# Nanobody designs against UPF0235 protein UF64_03575

The target was UPF0235 protein UF64_03575 from Rhodospirillales.

Target sequence: MSDPAPVLRSEPSGVRLFVRLTPKASRNAIGDVMVDANGQEQLKVSVTAVPENGKANQALIKLLAKAAKCPKSLVRIVSGQTDRTKTLLIDGNPEELMAKISQLTGRTDI

Starting nanobody, numbered sequentially rather than by an antibody scheme: QWQLVESGGGLVQAGGSLRLSCTASGFIVGEYGTGWYRQTAGNEREWVAFIDDDGDTFYADSVKGRFTISRDNAKNTVYLQMNSLKPEDTAVYYCATFKRDKRYYSPYTIYWGQGTPVTVSS

Modelled complex:
Amino acid sequence: MSDPAPVLRSEPSGVRLFVRLTPKASRNAIGDVMVDANGQEQLKVSVTAVPENGKANQALIKLLAKAAKCPKSLVRIVSGQTDRTKTLLIDGNPEELMAKISQLTGRTDI
Amino acid sequence: QWQLVESGGGLVQAGGSLRLSCTASGFIVGEYGTGWYRQTAGNEREWVAFIDDDGDTFYADSVKGRFTISRDNAKNTVYLQMNSLKPEDTAVYYCATFKRDKRYYSPYTIYWGQGTPVTVSS
Repeated sequence: MSDPAPVLRSEPSGVRLFVRLTPKASRNAIGDVMVDANGQEQLKVSVTAVPENGKANQALIKLLAKAAKCPKSLVRIVSGQTDRTKTLLIDGNPEELMAKISQLTGRTDI
Repeated sequence: QWQLVESGGGLVQAGGSLRLSCTASGFIVGEYGTGWYRQTAGNEREWVAFIDDDGDTFYADSVKGRFTISRDNAKNTVYLQMNSLKPEDTAVYYCATFKRDKRYYSPYTIYWGQGTPVTVSS
């Protein structure tokens, strides 16, 4: 039996976070972790911004950076710039970031 | 061409202070986020401090309360004031500026300085 791939992964330069973004939502919100069809955990995030011209991506980054209390400039989308399923890298100390970001996911059951 | 030049490193006794400078040429440093990193032999570069384009500042837990990052836009320079230095702060210190398309927050290029060595003796 294989467990889902984790929503948050430590890397030498920071952390990798998997996100499912819903643009044009009724509110900006960080939601629950879901598991996609490929067995990858994803943090659900909604933003009110439209998807055009990178506006939803900007809103995603602002929302996550504020919630995690980390610099916006260090949050980057490395995959899925035009997709709702995105992979983010957050540069910084991996141990400090793992602690900060895991609080956003609400994960106590690993 | 974009360049970052660090200066201000040297040898200092534990408990002492140093101020590092990172001077940018070819771009306006205040339009981007800039950070300080450090590296000891055989290890990965470690993030130390960051100043965002809006002026917000951030610090690694190991340096909070001792180090201060700041920016002087008139001199196109980012500073790292390092107080209460410890031997474990010994490293080569690098500044880095993150160039990106702000509309998309990706892709971007990281521009590094050459590094300035800091040695803290006990």

All structures and effects on binding described here were computed, not measured.

## Design 1: Pro107Thr

The binder's Pro107, in CDR3, had no stable contact with the target. With threonine there, the binder was predicted to bind more avidly. Thr107 made no lasting contact either, but binder Tyr104 gained packing against target Gln81 and Thr82, and binder Tyr105 a hydrogen bond to target Gln58, while framework Trp47 left target Gly92. Removing proline's backbone constraint may have let the loop settle better. This design became the incumbent.

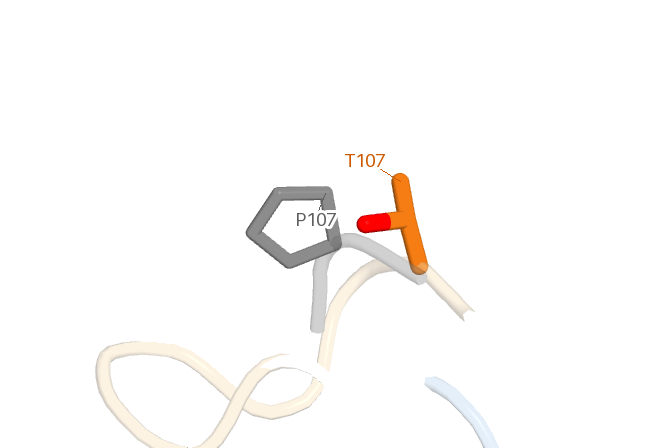
Pro107Thr, with the old side chain gray and the new one orange; target residues, blue in other close-ups, are too distant to appear. The close-ups each come from a single predicted structure, whose polar contacts are dashed; only those that persist from model to model count as bonds in the text.

## Design 2: Asp52Leu

Asp52, in CDR2, rested on target Pro71 and hydrogen-bonded to Ser73 and the backbone of Lys72 and Ser73. The predicted affinity with leucine trailed the incumbent's by a wide margin. No reliable pose emerged, plausibly because a hydrocarbon side chain cannot make those hydrogen bonds.

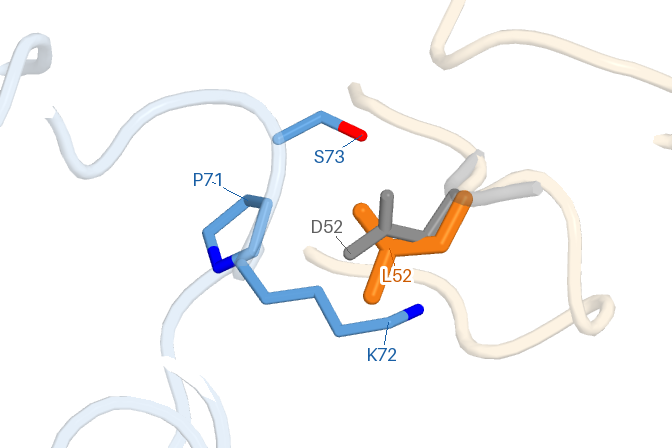
Asp52Leu overlaid on the earlier pose, with target Pro71, Lys72 and Ser73.

## Design 3: Asp54Glu

Asp54, also in CDR2, formed a salt bridge with target Lys72. When glutamate was introduced, the computed verdict was severe impairment. The binder could not be placed with confidence. Since the charge was unchanged, side-chain length or aspartate's influence on the turn probably mattered.

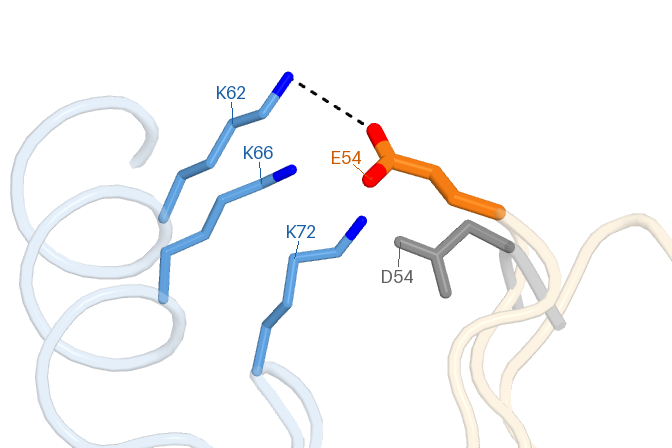
Asp54Glu with target Lys62, Lys66 and Lys72.

## Design 4: Gly33Leu, Phe98Trp and Ser106Val

Gly33 in CDR1 grazed target Ser73, while Phe98 and Ser106 in CDR3 lay against target Leu74 and Gln81, respectively. With all three enlarged, binding was expected to be badly compromised. No dependable complex was modelled. Crowding was a possible cause, but no single replacement could be blamed.

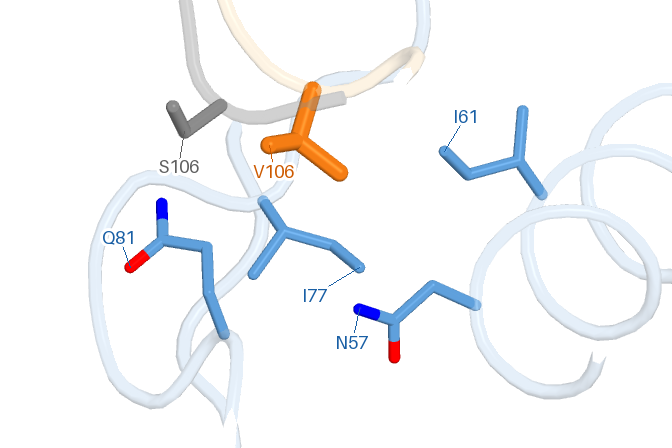
Ser106Val with target Asn57, Ile61, Ile77 and Gln81.

## Design 5: Phe58Ile

Phe58, in CDR2, covered target Lys69, Cys70 and Pro71. What isoleucine did was reduce predicted binding. It reached Lys69 and Cys70 but not Pro71. Binder Asp52 lost Pro71 and its bond to the Lys72 backbone, and binder Phe50 lost target Leu74. New contacts, including a salt bridge from binder Asp54 to target Lys62, did not compensate. The broad ring may have kept CDR2 aligned on this target loop.

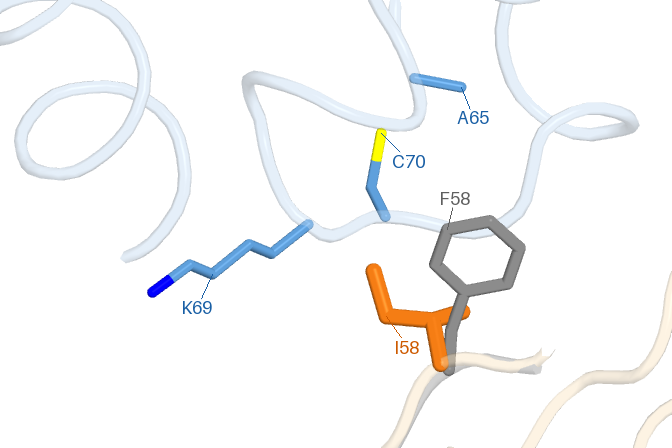
Phe58Ile, with the old binder overlaid on the new pose, beside target Ala65, Lys69 and Cys70.

## Design 6: Gly33Leu

Binder Gly33, which only brushed target Ser73, was now replaced alone. With leucine, the binder was predicted to bind much as before. Leu33 packed against target Pro71, Ser73 and Leu74, but binder Phe50 lost those same contacts, suggesting that one hydrophobic group had merely displaced another. The replacement was not kept.

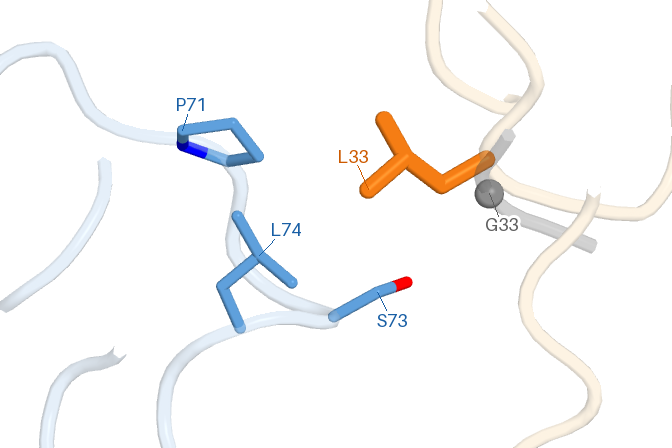
Gly33Leu with target Pro71, Ser73 and Leu74.

## Design 7: Gly33Tyr, Arg100His and Tyr104Lys

Binder Gly33 skimmed target Ser73. In CDR3, Arg100 leaned on that serine and hydrogen-bonded to the target backbone at Lys72 and Val75, while Tyr104 met target Gln81 and Thr82. The modelled affinity with these replacements fell far below the incumbent's. No trustworthy pose showed why, though histidine may have been too short to make arginine's bonds.

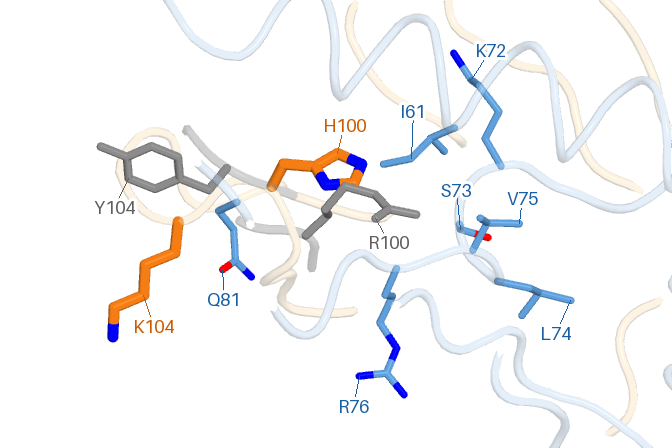
Arg100His and Tyr104Lys with target Ile61, Lys72 through Arg76, and Gln81.

## Design 8: Gly33Phe, Tyr105Val and Tyr108Arg

Binder Gly33, beside target Ser73, changed along with two CDR3 tyrosines. Tyr105 contacted the target helix at Gln58 and Ile61 and the backbone of Ile77; Tyr108 hydrogen-bonded to target Arg76 and Asp91. The computed verdict was severe impairment. The binder found no convincing position. Placing arginine near target Arg76 could have caused repulsion, but that replacement was not isolated.

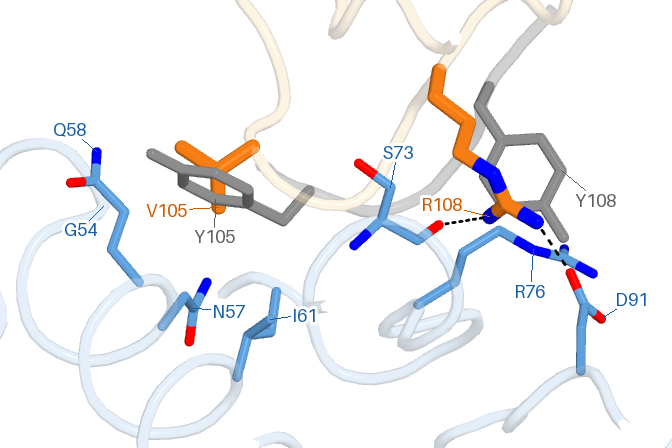
Tyr105Val and Tyr108Arg with target residues including Gln58, Ile61, Arg76 and Asp91.

## Design 9: Phe98Val

Binder Phe98 pressed against target Leu74. With valine in its place, binding was expected to be greatly improved. Val98 only grazed target Ser73 and Leu74, so the contacts did not explain the gain. The ring may have been too bulky here, a reading compatible with the tryptophan-containing design 4. This became the incumbent, carrying Thr107 and Val98.

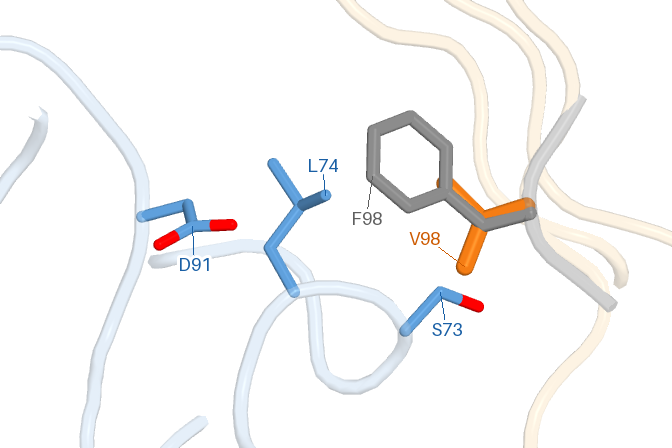
Phe98Val with target Ser73, Leu74 and Asp91.

## Design 10: Phe50Tyr, Arg100Glu and Ser106Ile

Phe50 in CDR2 covered target Pro71, Ser73 and Leu74. Binder Arg100 bonded to the target backbone, and binder Ser106 now skimmed target Arg76 through Val78. What these replacements did together was reduce predicted binding. In a different pose, Tyr50 kept only Pro71, Glu100 formed a salt bridge with target Lys72, and Ile106 met target Asn57, Gln58 and Ile61. The new contacts apparently did not repay the lost packing and backbone bonds.

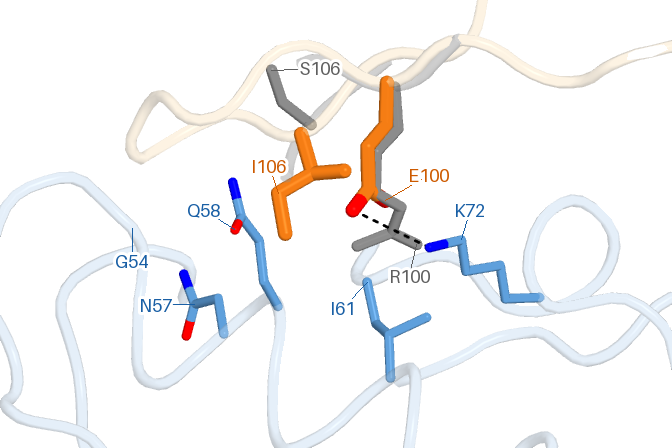
Arg100Glu and Ser106Ile, with the old binder overlaid on the new pose, near target Asn57, Gln58, Ile61 and Lys72.

## Design 11: Tyr105Thr

Binder Tyr105 lay against target Gln58 and Ile61, hydrogen-bonding to Gln58 and, backbone to backbone, to Ile77. With threonine, the binder was predicted to bind about as avidly as before. Thr105 scarcely reached target Ile77 and Gln81, while binder Asp52 gained a salt bridge to target Lys72. Either that offset the loss or the tyrosine contributed little. The incumbent stayed.

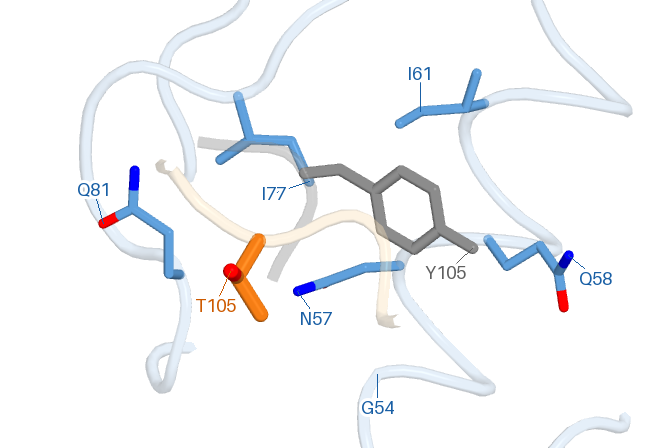
Tyr105Thr with target residues including Gln58, Ile61, Ile77 and Gln81.

## Design 12: Asp52Asn

Binder Asp52 still held the target loop from Pro71 to Ser73. The computed affinity conferred by asparagine lagged far behind the incumbent's. Asn52 made only glancing contact with those residues. Because the size was nearly unchanged, the loop probably required a charged carboxylate with both oxygens able to accept hydrogen bonds.

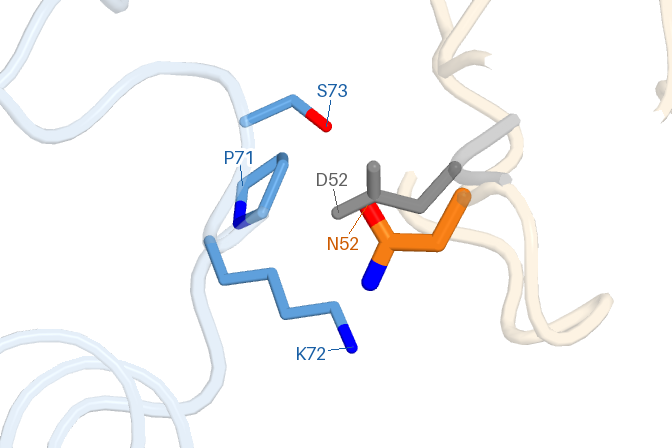
Asp52Asn with target Pro71, Lys72 and Ser73.

## Design 13: Arg103Asp, Tyr104Thr and Ser106Ala

In CDR3, Arg103 brushed target Asn53 and Gly54, Tyr104 bonded through its backbone to target Asn57, and Ser106 lightly touched target Arg76 through Val78. With all three replaced, the predicted verdict was improvement.

Asp103 and Thr104 kept their predecessors' contacts, while Ala106 nestled against target Ile77 and Gln81 and took over the backbone bond to Ile77 from binder Tyr105. Binder Asp52 gained a salt bridge to target Lys72. Smaller side chains may have seated CDR3 better along the target strand, though the credit could not be apportioned. All three entered the incumbent.

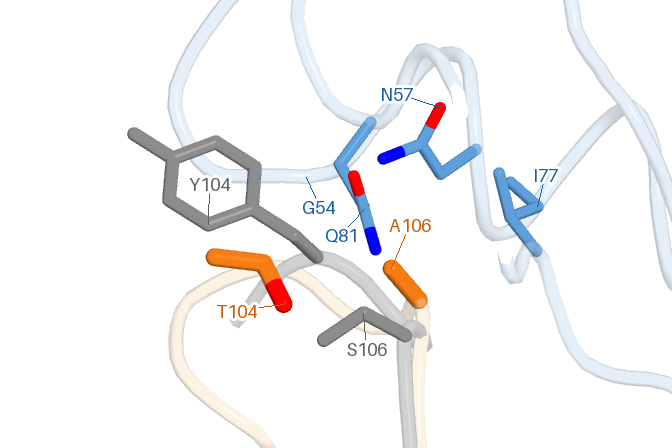
Ser106Ala and Tyr104Thr with target Gly54, Asn57, Ile77 and Gln81.

## Design 14: Asp54Glu, Tyr59Glu and Tyr105His

In CDR2, Asp54 paired with target Lys72 and Tyr59 grazed target Glu96; binder Tyr105 now rested on target Gly54, Asn57 and Gln58. With these replacements, binding was expected to be heavily compromised. Glu59 had no stable contact and His105 kept only Gln58. Glu54 preserved the salt bridge, yet binder Asp52 lost its Pro71 packing and its bonds to Ser73 and the Lys72 backbone. Given design 3, the longer acid may have unsettled CDR2.

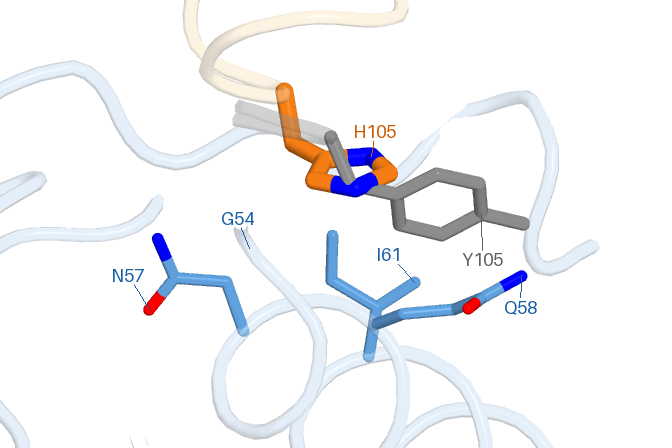
Tyr105His with target Gly54, Asn57, Gln58 and Ile61.

## Design 15: Phe50Met, Asp52Ser and Tyr105His

Binder Phe50 and Asp52 together gripped target Pro71 through Leu74, and binder Tyr105 lay on target Gly54, Asn57 and Gln58. What this combination did was sharply reduce modelled binding. No credible pose resulted. Losing Asp52 could have been sufficient, judging by its single replacements.

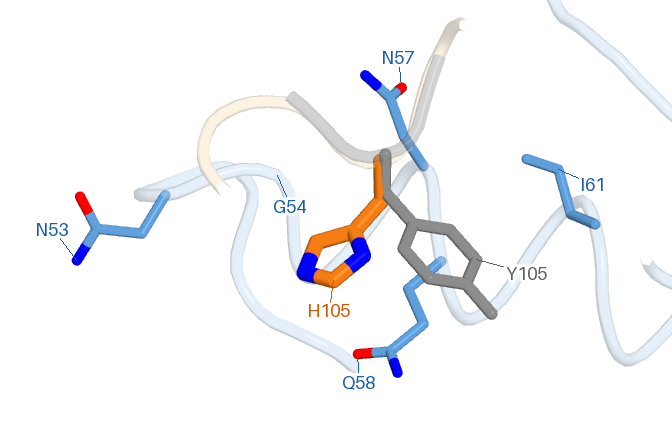
Tyr105His with target Asn53, Gly54, Asn57, Gln58 and Ile61.

## Design 16: Asp52Tyr

Binder Asp52 touched target Pro71, hydrogen-bonded to Lys72 and Ser73, and paired with the lysine's charge. With tyrosine, the binder was predicted to bind far less avidly. Its placement was uncertain; presumably a large neutral ring could not stand in for the carboxylate.

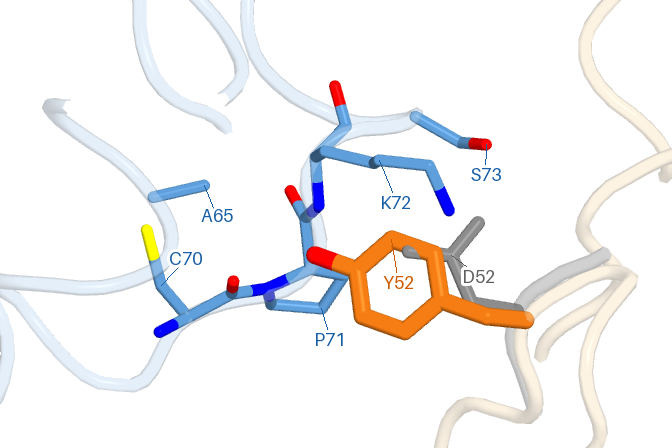
Asp52Tyr overlaid on the earlier pose, with target Ala65 and Cys70 through Ser73.

## The final design and what the target favored

Design 13 was the best overall, carrying Phe98Val, Arg103Asp, Tyr104Thr, Ser106Ala and Pro107Thr. Its interface was confidently modelled, and its predicted binding far exceeded the starting nanobody's.

Final sequence: QWQLVESGGGLVQAGGSLRLSCTASGFIVGEYGTGWYRQTAGNEREWVAFIDDDGDTFYADSVKGRFTISRDNAKNTVYLQMNSLKPEDTAVYYCATVKRDKDTYATYTIYWGQGTPVTVSS

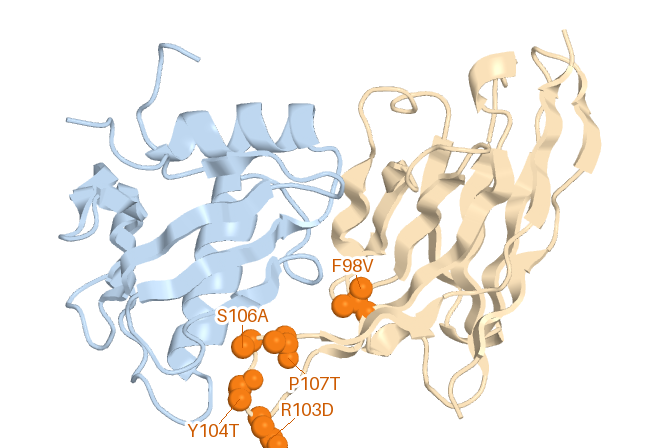
The final complex, with the target pale blue, the binder pale orange and side chains that differ from the start as orange spheres.

Above all, the predictions favored an intact CDR2 grip on the target's Lys69 to Leu74 loop. That meant aspartate at binder positions 52 and 54, facing target Lys72 and Ser73, and the Phe58 ring against target Pro71. Binder Phe50 and Tyr108 added aromatic packing and Arg100 bonded to the target backbone; these were changed only in combinations, so the case for keeping each was weaker.

In CDR3, the predictions favored compact valine at 98, threonine over proline at 107, and Asp103, Thr104 and Ala106 as a group. Leucine at 33 and threonine at 105 were tolerated without benefit. They argued against neutral residues at 52, a longer acid at 54, and trading the ring at 58 for isoleucine.